# Minibinder edits against aldose 1-epimerase

The target is aldose 1-epimerase from Bacillota.

Target sequence: MVEKKYFGETQNGDIVSKFLLENKSGMQVEVSDLGALVLAISIIDKEGIQRDVALGFEKVEDYFDTETGMGAYVGRNANRIKGACVNIEGVDYKLDANEGNNNLHSGFNRSHCQMYYSEKGADDSGEYVEFHRVSPHLEQGFPGDLEQTIRYTLTKNNELMIDYVMSSDKTTIVNPTNHTYFNLDGHSNGTILEHELEIYSDSFLDIDKEMIPTGDIIDVSGTPMDFREKKKIGLDIDSEYLPLRTANGYDNNYIFKNDRTLKKVAKLYSSESGISMTVLSDLCGLQIYTGNFLNGQAGKDGSTYGKHSGICLETQFYPNSCNDKRFPSPLLEAGTKFVSRTVYKFELQ

Starting binder sequence: MTKKNYKTFKKIYKEAVKEFKKTLKETGDEEKAYEAYEKVFEENRDKIMAILEDESVKKYLKKKGFRPTGESYIDRAMFYFLRLGKEYE

Folding the sequences together gives this model.
Amino acid sequence: MVEKKYFGETQNGDIVSKFLLENKSGMQVEVSDLGALVLAISIIDKEGIQRDVALGFEKVEDYFDTETGMGAYVGRNANRIKGACVNIEGVDYKLDANEGNNNLHSGFNRSHCQMYYSEKGADDSGEYVEFHRVSPHLEQGFPGDLEQTIRYTLTKNNELMIDYVMSSDKTTIVNPTNHTYFNLDGHSNGTILEHELEIYSDSFLDIDKEMIPTGDIIDVSGTPMDFREKKKIGLDIDSEYLPLRTANGYDNNYIFKNDRTLKKVAKLYSSESGISMTVLSDLCGLQIYTGNFLNGQAGKDGSTYGKHSGICLETQFYPNSCNDKRFPSPLLEAGTKFVSRTVYKFELQ
Amino acid sequence: MTKKNYKTFKKIYKEAVKEFKKTLKETGDEEKAYEAYEKVFEENRDKIMAILEDESVKKYLKKKGFRPTGESYIDRAMFYFLRLGKEYE
């Protein structure tokens, strides 16, 4: 049975709850009706040690005070929109310019500031919590009343399965992601530089100095971005390669076939804990972000998060895809349904 | 009519939050605190139903994008009226 617990309250005095999902192998996931946040992911390692592999904060108010996106559901649109403006069906919509002249992660008043309606239960796959919220027309500048459903399921096979179901009364942008920072040694246990990463892609998007895709697709071969054969994240991260210098680490979108089939996109492994995480997605993009701007944030359990303390593996459409006709479109036609699945599967090696 | 209904509902909600916090402080028992919270809504069930079934409230919620289906209609309607009706404060 999914256990509902008190987590705290919003600035407006609303009661914030957290939900503990558990399976028979002893894996645990905590999520919250604040922002549909992923608060914790607990795995028992090969030595029998319980490790929480998701970076996060101790209290509700800590989530309001930071722009890190720890554990966040990000939508309407993940990543950047150039010029903080989008044209939809001939109409220009001005968005929040929250990063210079650009829109990042939909703008101000993000999901982690919003309460969601919750329903908890269990089915044949495992325990789940389903979060619901309507994003009203012109919230953050986006058109249409967007019905958002985010379902977290903890499966019998140690999968955190995330199902997005969304619909709108107007054509709009739908490009959701999950912004959990992972450290497979435990959230407080150093950097992820010794983790081995494998990415099942031949290419990534080139970026300009504002981190906006140029439109150029770069073959990974012969570059520090090549994870087709597993290697340690730290091996090439400090190289003189321009994309790494621009982002102060990895912060790039890798490309996958745009056929909406659920496919294995990446695998992350730590020999210290023996924990591996396989990522599956039905979307065409994966942002790899190595926590480049973490700089001493106080986390849960008395921790401190610094540069490269965690890695995000964000399944998404391409950054700025709503503004670039060369890219697969994140438009959701009025009255139609968007359905997408992301899976984070944990195994002991 | 919608504004009056919102203010009446907001009062009930504030009482539920108050009972939650009081019970949690007095007992340290989260389950009892949630029970106290839900009890306020149960004690005001008829008033809440009258508010949520009022045609002006239904139209307001629909205009704001709330399109309910299924078994949890009342709970979802309560949630959305509380959040969207803040414009009447």

All structures and outcomes here are computed rather than measured, and real binding may differ.

## 1. Lysine in place of Glu30

The binder's Glu30, in helix 2, rests against target Tyr6 and hydrogen-bonds to its backbone. Carrying lysine here, the binder is predicted to bind far worse than the starting sequence, which remains the working design.

The variant cannot be placed reliably on the target. A likely cause is the charge reversal, which puts a positive side chain near target Lys5.

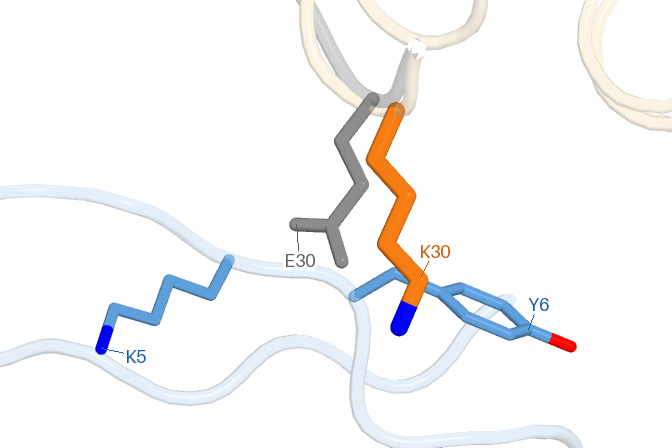
Lysine (orange) in place of Glu30 (gray), overlaid on the earlier pose, with target Lys5 and Tyr6 (blue). Each close-up shows one of several predicted models, with close polar atoms joined by dashes; a bond that most other predictions lack is treated as absent in the text.

## 2. Tryptophan in place of Tyr80

In binder helix 4, Tyr80 lies against target Arg133 and Val134 and hydrogen-bonds to the backbone of both. Swapping in tryptophan is expected to leave an about equally good binder, and the edit is not kept.

Tryptophan touches the same residues without the hydrogen bonds, suggesting that a large aromatic surface can make up for them.

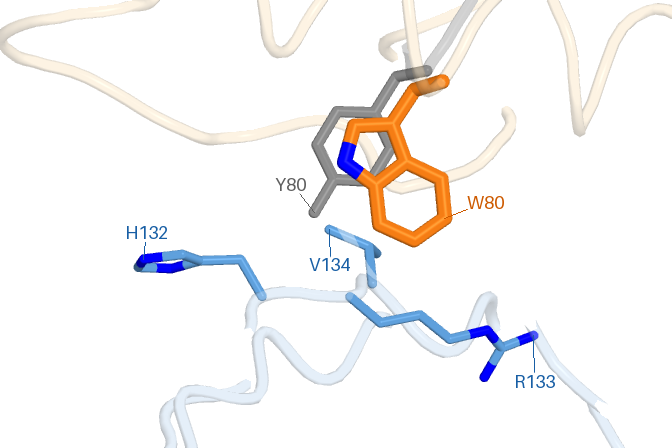
Tryptophan in place of Tyr80, with target His132, Arg133 and Val134.

## 3. Aspartate in place of Glu30

This edit shortens the binder's acidic side chain that meets target Tyr6 and its backbone. Versus the working design, the variant is predicted to be the stronger binder, and it becomes the new working design.

Asp30 keeps the backbone hydrogen bond and now leans on target Lys5, perhaps placing its negative charge better beside that lysine. Elsewhere, binder Tyr80 loses its bond to the target's Arg133 backbone, and binder Arg83 leaves target Met115.

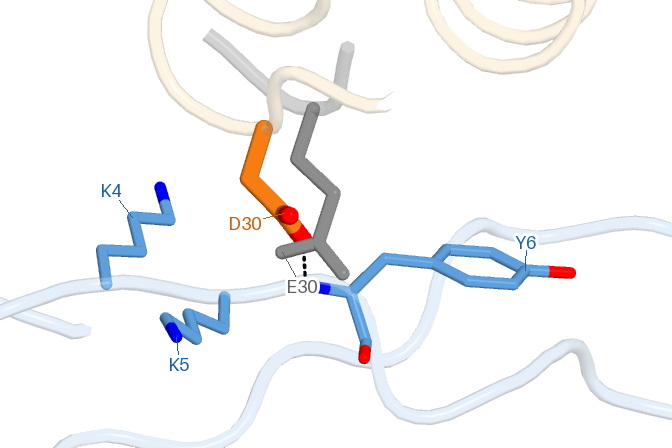
Aspartate in place of Glu30, with target Lys4, Lys5 and Tyr6.

## 4. Glutamine in place of Asp30

Binder Asp30 touches target Lys5 and bonds to the Tyr6 backbone. Against the target, the glutamine variant is modelled to perform worse than the working design, so aspartate stays.

Gln30 keeps the bond and touches both residues. Binder Tyr34 gains a bond to the same backbone, while binder Tyr80 loses its contact and hydrogen bond with target His132. Since the local contacts survive, the missing negative charge may explain the decline.

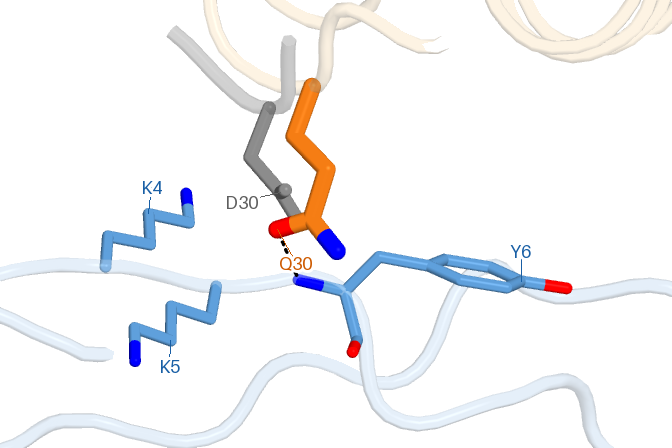
Glutamine in place of Asp30, with target Lys4, Lys5 and Tyr6.

## 5. Arginine in place of Lys86

Lys86, in binder helix 4, forms a salt bridge with target Asp14. Carrying arginine, the binder is predicted to bind better, and the edit joins Asp30 in the working design.

Arg86 retains the salt bridge and also reaches target Asn12. Its longer side chain and broad, flat charged group probably let it engage both neighbours at once.

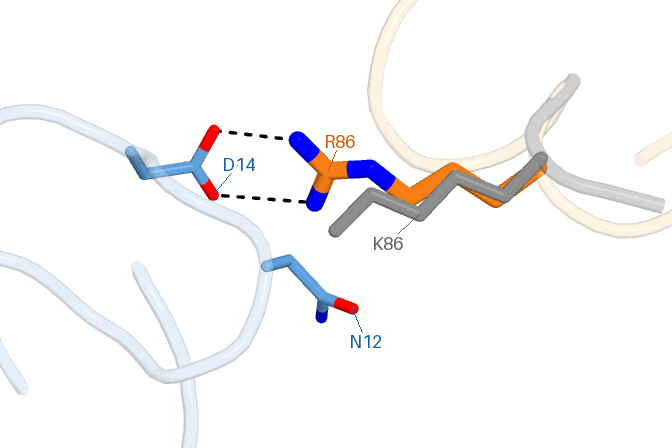
Arginine in place of Lys86, with target Asn12 and Asp14.

## 6. Methionine in place of Arg76

Arg76, also in binder helix 4, lies against target Tyr117 and forms a salt bridge with target Glu119. Swapping in methionine leaves predicted binding about the same, and arginine is retained.

Met76 gives up the salt bridge but contacts target Tyr117 and His132. The added packing may offset the lost charge pair.

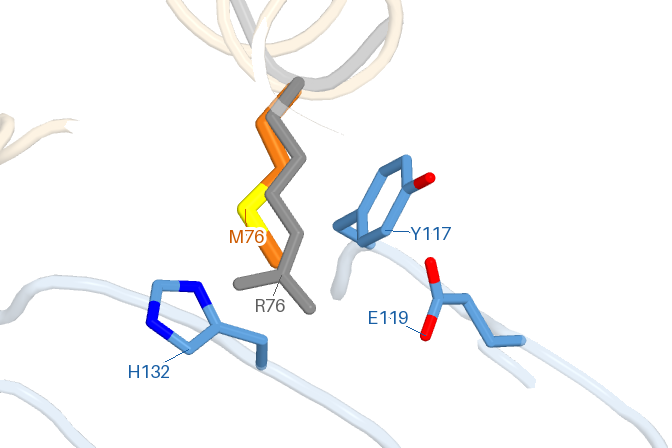
Methionine in place of Arg76, with target Tyr117, Glu119 and His132.

## 7. Alanine in place of Thr8

Thr8, in binder helix 1, makes no lasting contact with the target. Versus the working design, the alanine variant is computed to be about as good a binder, and it is not carried forward.

Alanine makes no lasting contact either, which likely explains why the change matters so little.

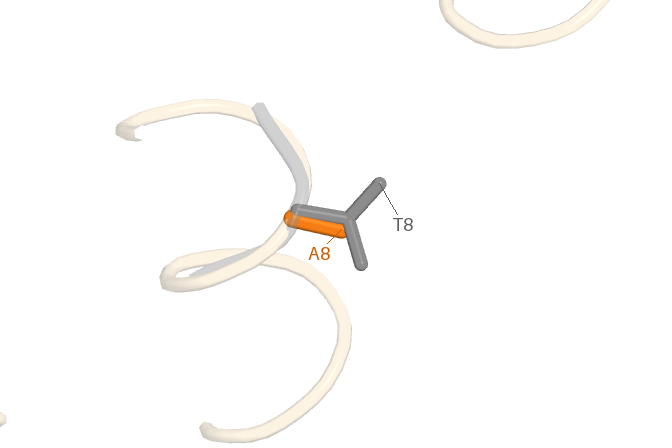
Alanine in place of Thr8, with no target residue near enough to show.

## 8. Histidine in place of Lys21

Lys21, in binder helix 1, rests against target Glu9 in a salt bridge. The histidine variant is predicted to perform on par with the working design, which keeps lysine.

His21 hydrogen-bonds to Glu9 and touches both it and target Tyr6, while binder Tyr37 picks up target Ile15. These gains plausibly balance the lost salt bridge.

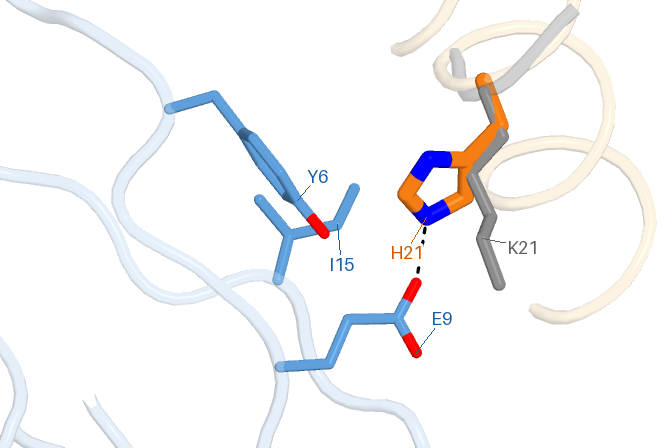
Histidine in place of Lys21, with target Tyr6, Glu9 and Ile15.

## 9. Tyrosine in place of Arg67

From a binder loop, Arg67 forms a salt bridge with target Asp145. Carrying tyrosine, the binder is expected to bind much like the working design, so the edit is set aside.

Tyr67 finds no stable partner on the target. The salt bridge therefore seems to contribute little, as is common for charge pairs exposed to water.

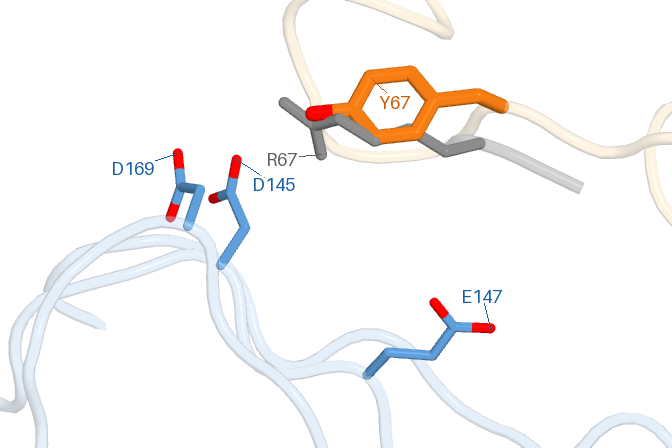
Tyrosine in place of Arg67, with target Asp145, Glu147 and Asp169.

## 10. Tyrosine in place of Phe20

Phe20, in binder helix 1, sits against target Tyr6 and Ile15. Swapping in tyrosine is predicted to leave a far weaker binder, and phenylalanine stays.

No dependable bound arrangement emerges, so there are no new contacts to inspect. Possibly this hydrophobic patch offers the added hydroxyl neither room nor a hydrogen-bond partner.

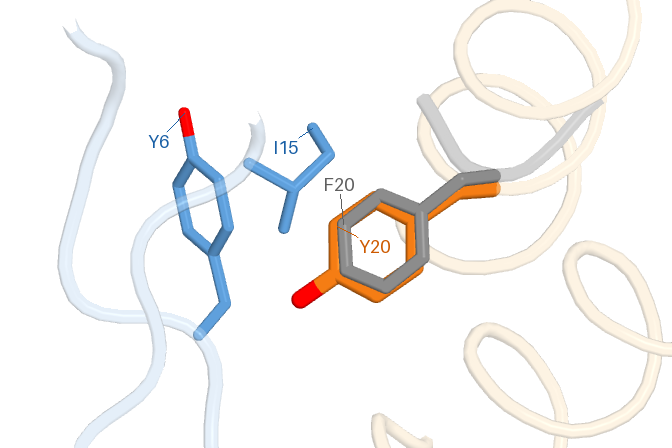
Tyrosine in place of Phe20, overlaid on the earlier pose, with target Tyr6 and Ile15.

## 11. Lysine in place of Gly65

Gly65, in a binder loop, only grazes target Val134, Asp145 and Glu147. Versus the working design, the lysine variant is modelled as the weaker binder and is dropped.

Lys65 touches Asp145 but forms no salt bridge. That contact does not explain the loss; the loop may need glycine's small size or backbone freedom.

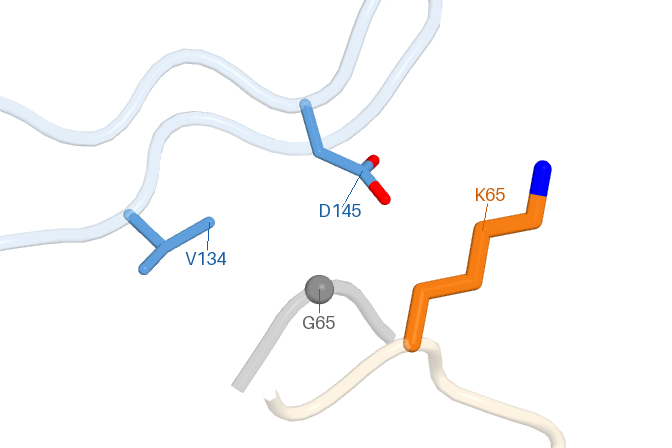
Lysine in place of Gly65, with target Val134 and Asp145.

## 12. Histidine in place of Tyr34

Tyr34, in binder helix 2, lies along target Lys4 and Lys5 and hydrogen-bonds to the Lys5 backbone and to target Ser17. Against the target, the histidine variant is predicted to perform worse, so the working design is unchanged.

His34 keeps only the Lys4 contact. Its smaller ring probably cannot span the distance to tyrosine's hydrogen-bond partners.

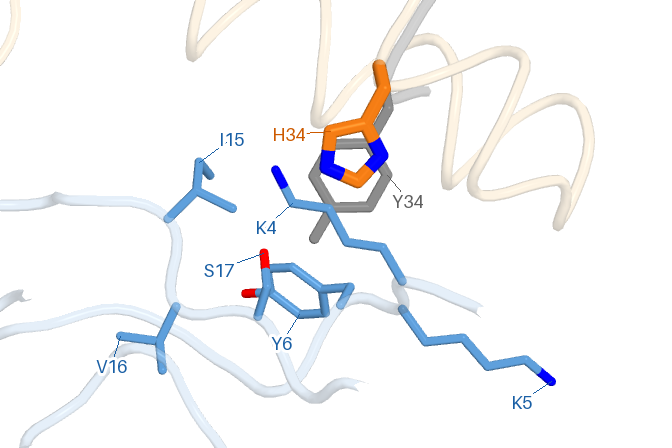
Histidine in place of Tyr34, with target residues including Lys4, Lys5 and Ser17.

## 13. Histidine in place of Tyr80

In the working design, Tyr80 lies across target His132, Arg133 and Val134, hydrogen-bonding to His132 and the Val134 backbone. Carrying histidine, the binder is computed to bind worse, and tyrosine is retained.

His80 holds only Val134 and its backbone, and binder Arg76 loses its salt bridge to target Glu119. Given the tolerance for tryptophan, the reduced ring surface is a likely cause.

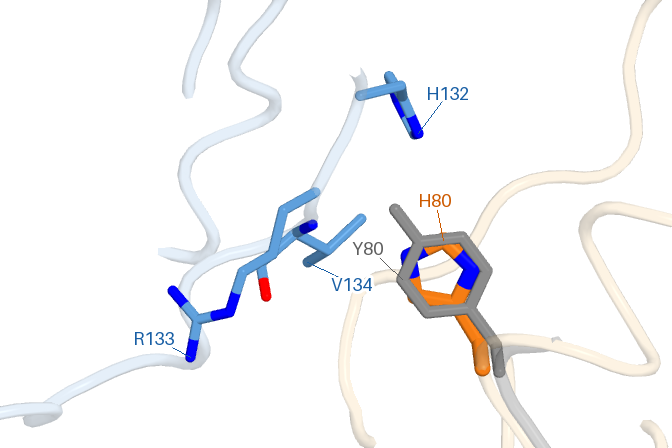
Histidine in place of Tyr80, with target His132, Arg133 and Val134.

## 14. Aspartate in place of Tyr80

This edit replaces the binder's ring over target His132, Arg133 and Val134 with a short acid. Swapping in aspartate is expected to leave a weaker binder, and the edit is discarded.

Asp80 has no persistent target contact. The salt bridge from binder Arg76 to target Glu119 disappears again, although binder Arg83 regains target Met115. Aspartate appears too short and polar to cover this stretch of strand.

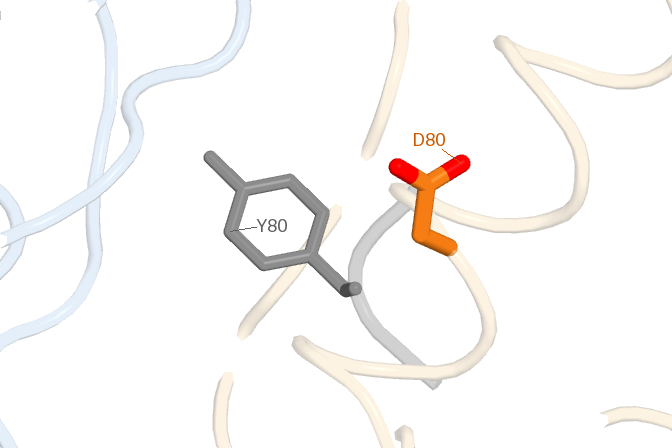
Aspartate in place of Tyr80, with the earlier binder overlaid on the new pose and no target residue near enough to show.

## 15. Threonine in place of Asp30

Binder Asp30 sits against target Lys5 and hydrogen-bonds to the Tyr6 backbone. Versus the working design, the threonine variant is predicted to be the weaker binder and is not adopted.

Thr30 merely brushes target Lys4 and Tyr6, and binder Tyr34 no longer lies against target Lys5. Losing both the negative charge and the backbone bond probably accounts for the result.

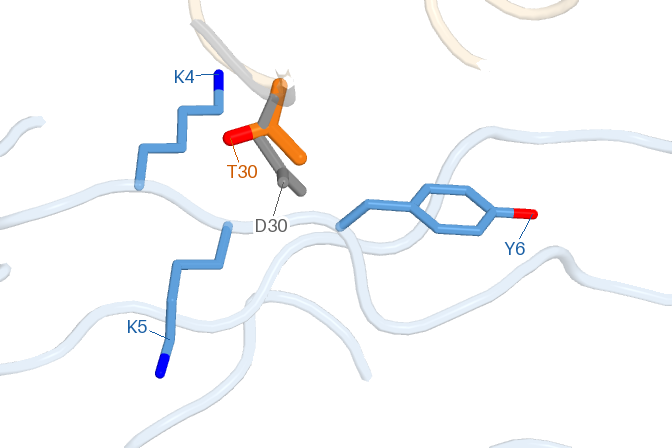
Threonine in place of Asp30, with target Lys4, Lys5 and Tyr6.

## The final design and what the target favors

The best design carries aspartate in place of Glu30 and arginine in place of Lys86. It is predicted to bind far better than the start, with a confidently modelled interface.

Final binder sequence: MTKKNYKTFKKIYKEAVKEFKKTLKETGDDEKAYEAYEKVFEENRDKIMAILEDESVKKYLKKKGFRPTGESYIDRAMFYFLRLGREYE

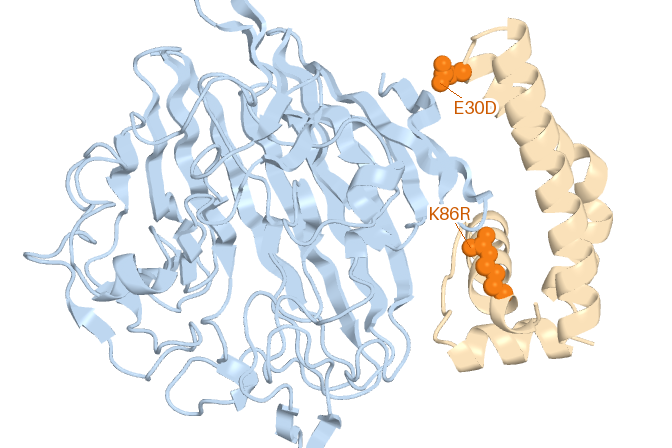
The final complex, with the target pale blue, the binder pale orange and the changed side chains, Asp30 and Arg86, as orange spheres.

Near the target's N-terminus, the predictions favor a short acid at binder position 30, beside target Lys5 and Tyr6, and arginine at 86, facing target Asn12 and Asp14. They also favor aromatic anchors on the binder: phenylalanine at 20 against target Tyr6 and Ile15, tyrosine at 34 reaching target Lys5 and Ser17, and tyrosine or tryptophan at 80 over target Arg133 and Val134.

Binder positions 8, 21, 67 and 76 tolerate the edits tried. Other modelled contacts, such as binder Phe79 across target Met115 to Tyr117, remain untested. The predictions argue against a positive or neutral residue at binder position 30, an added hydroxyl at 20, smaller side chains at 34 or 80, and lysine in place of the loop's Gly65.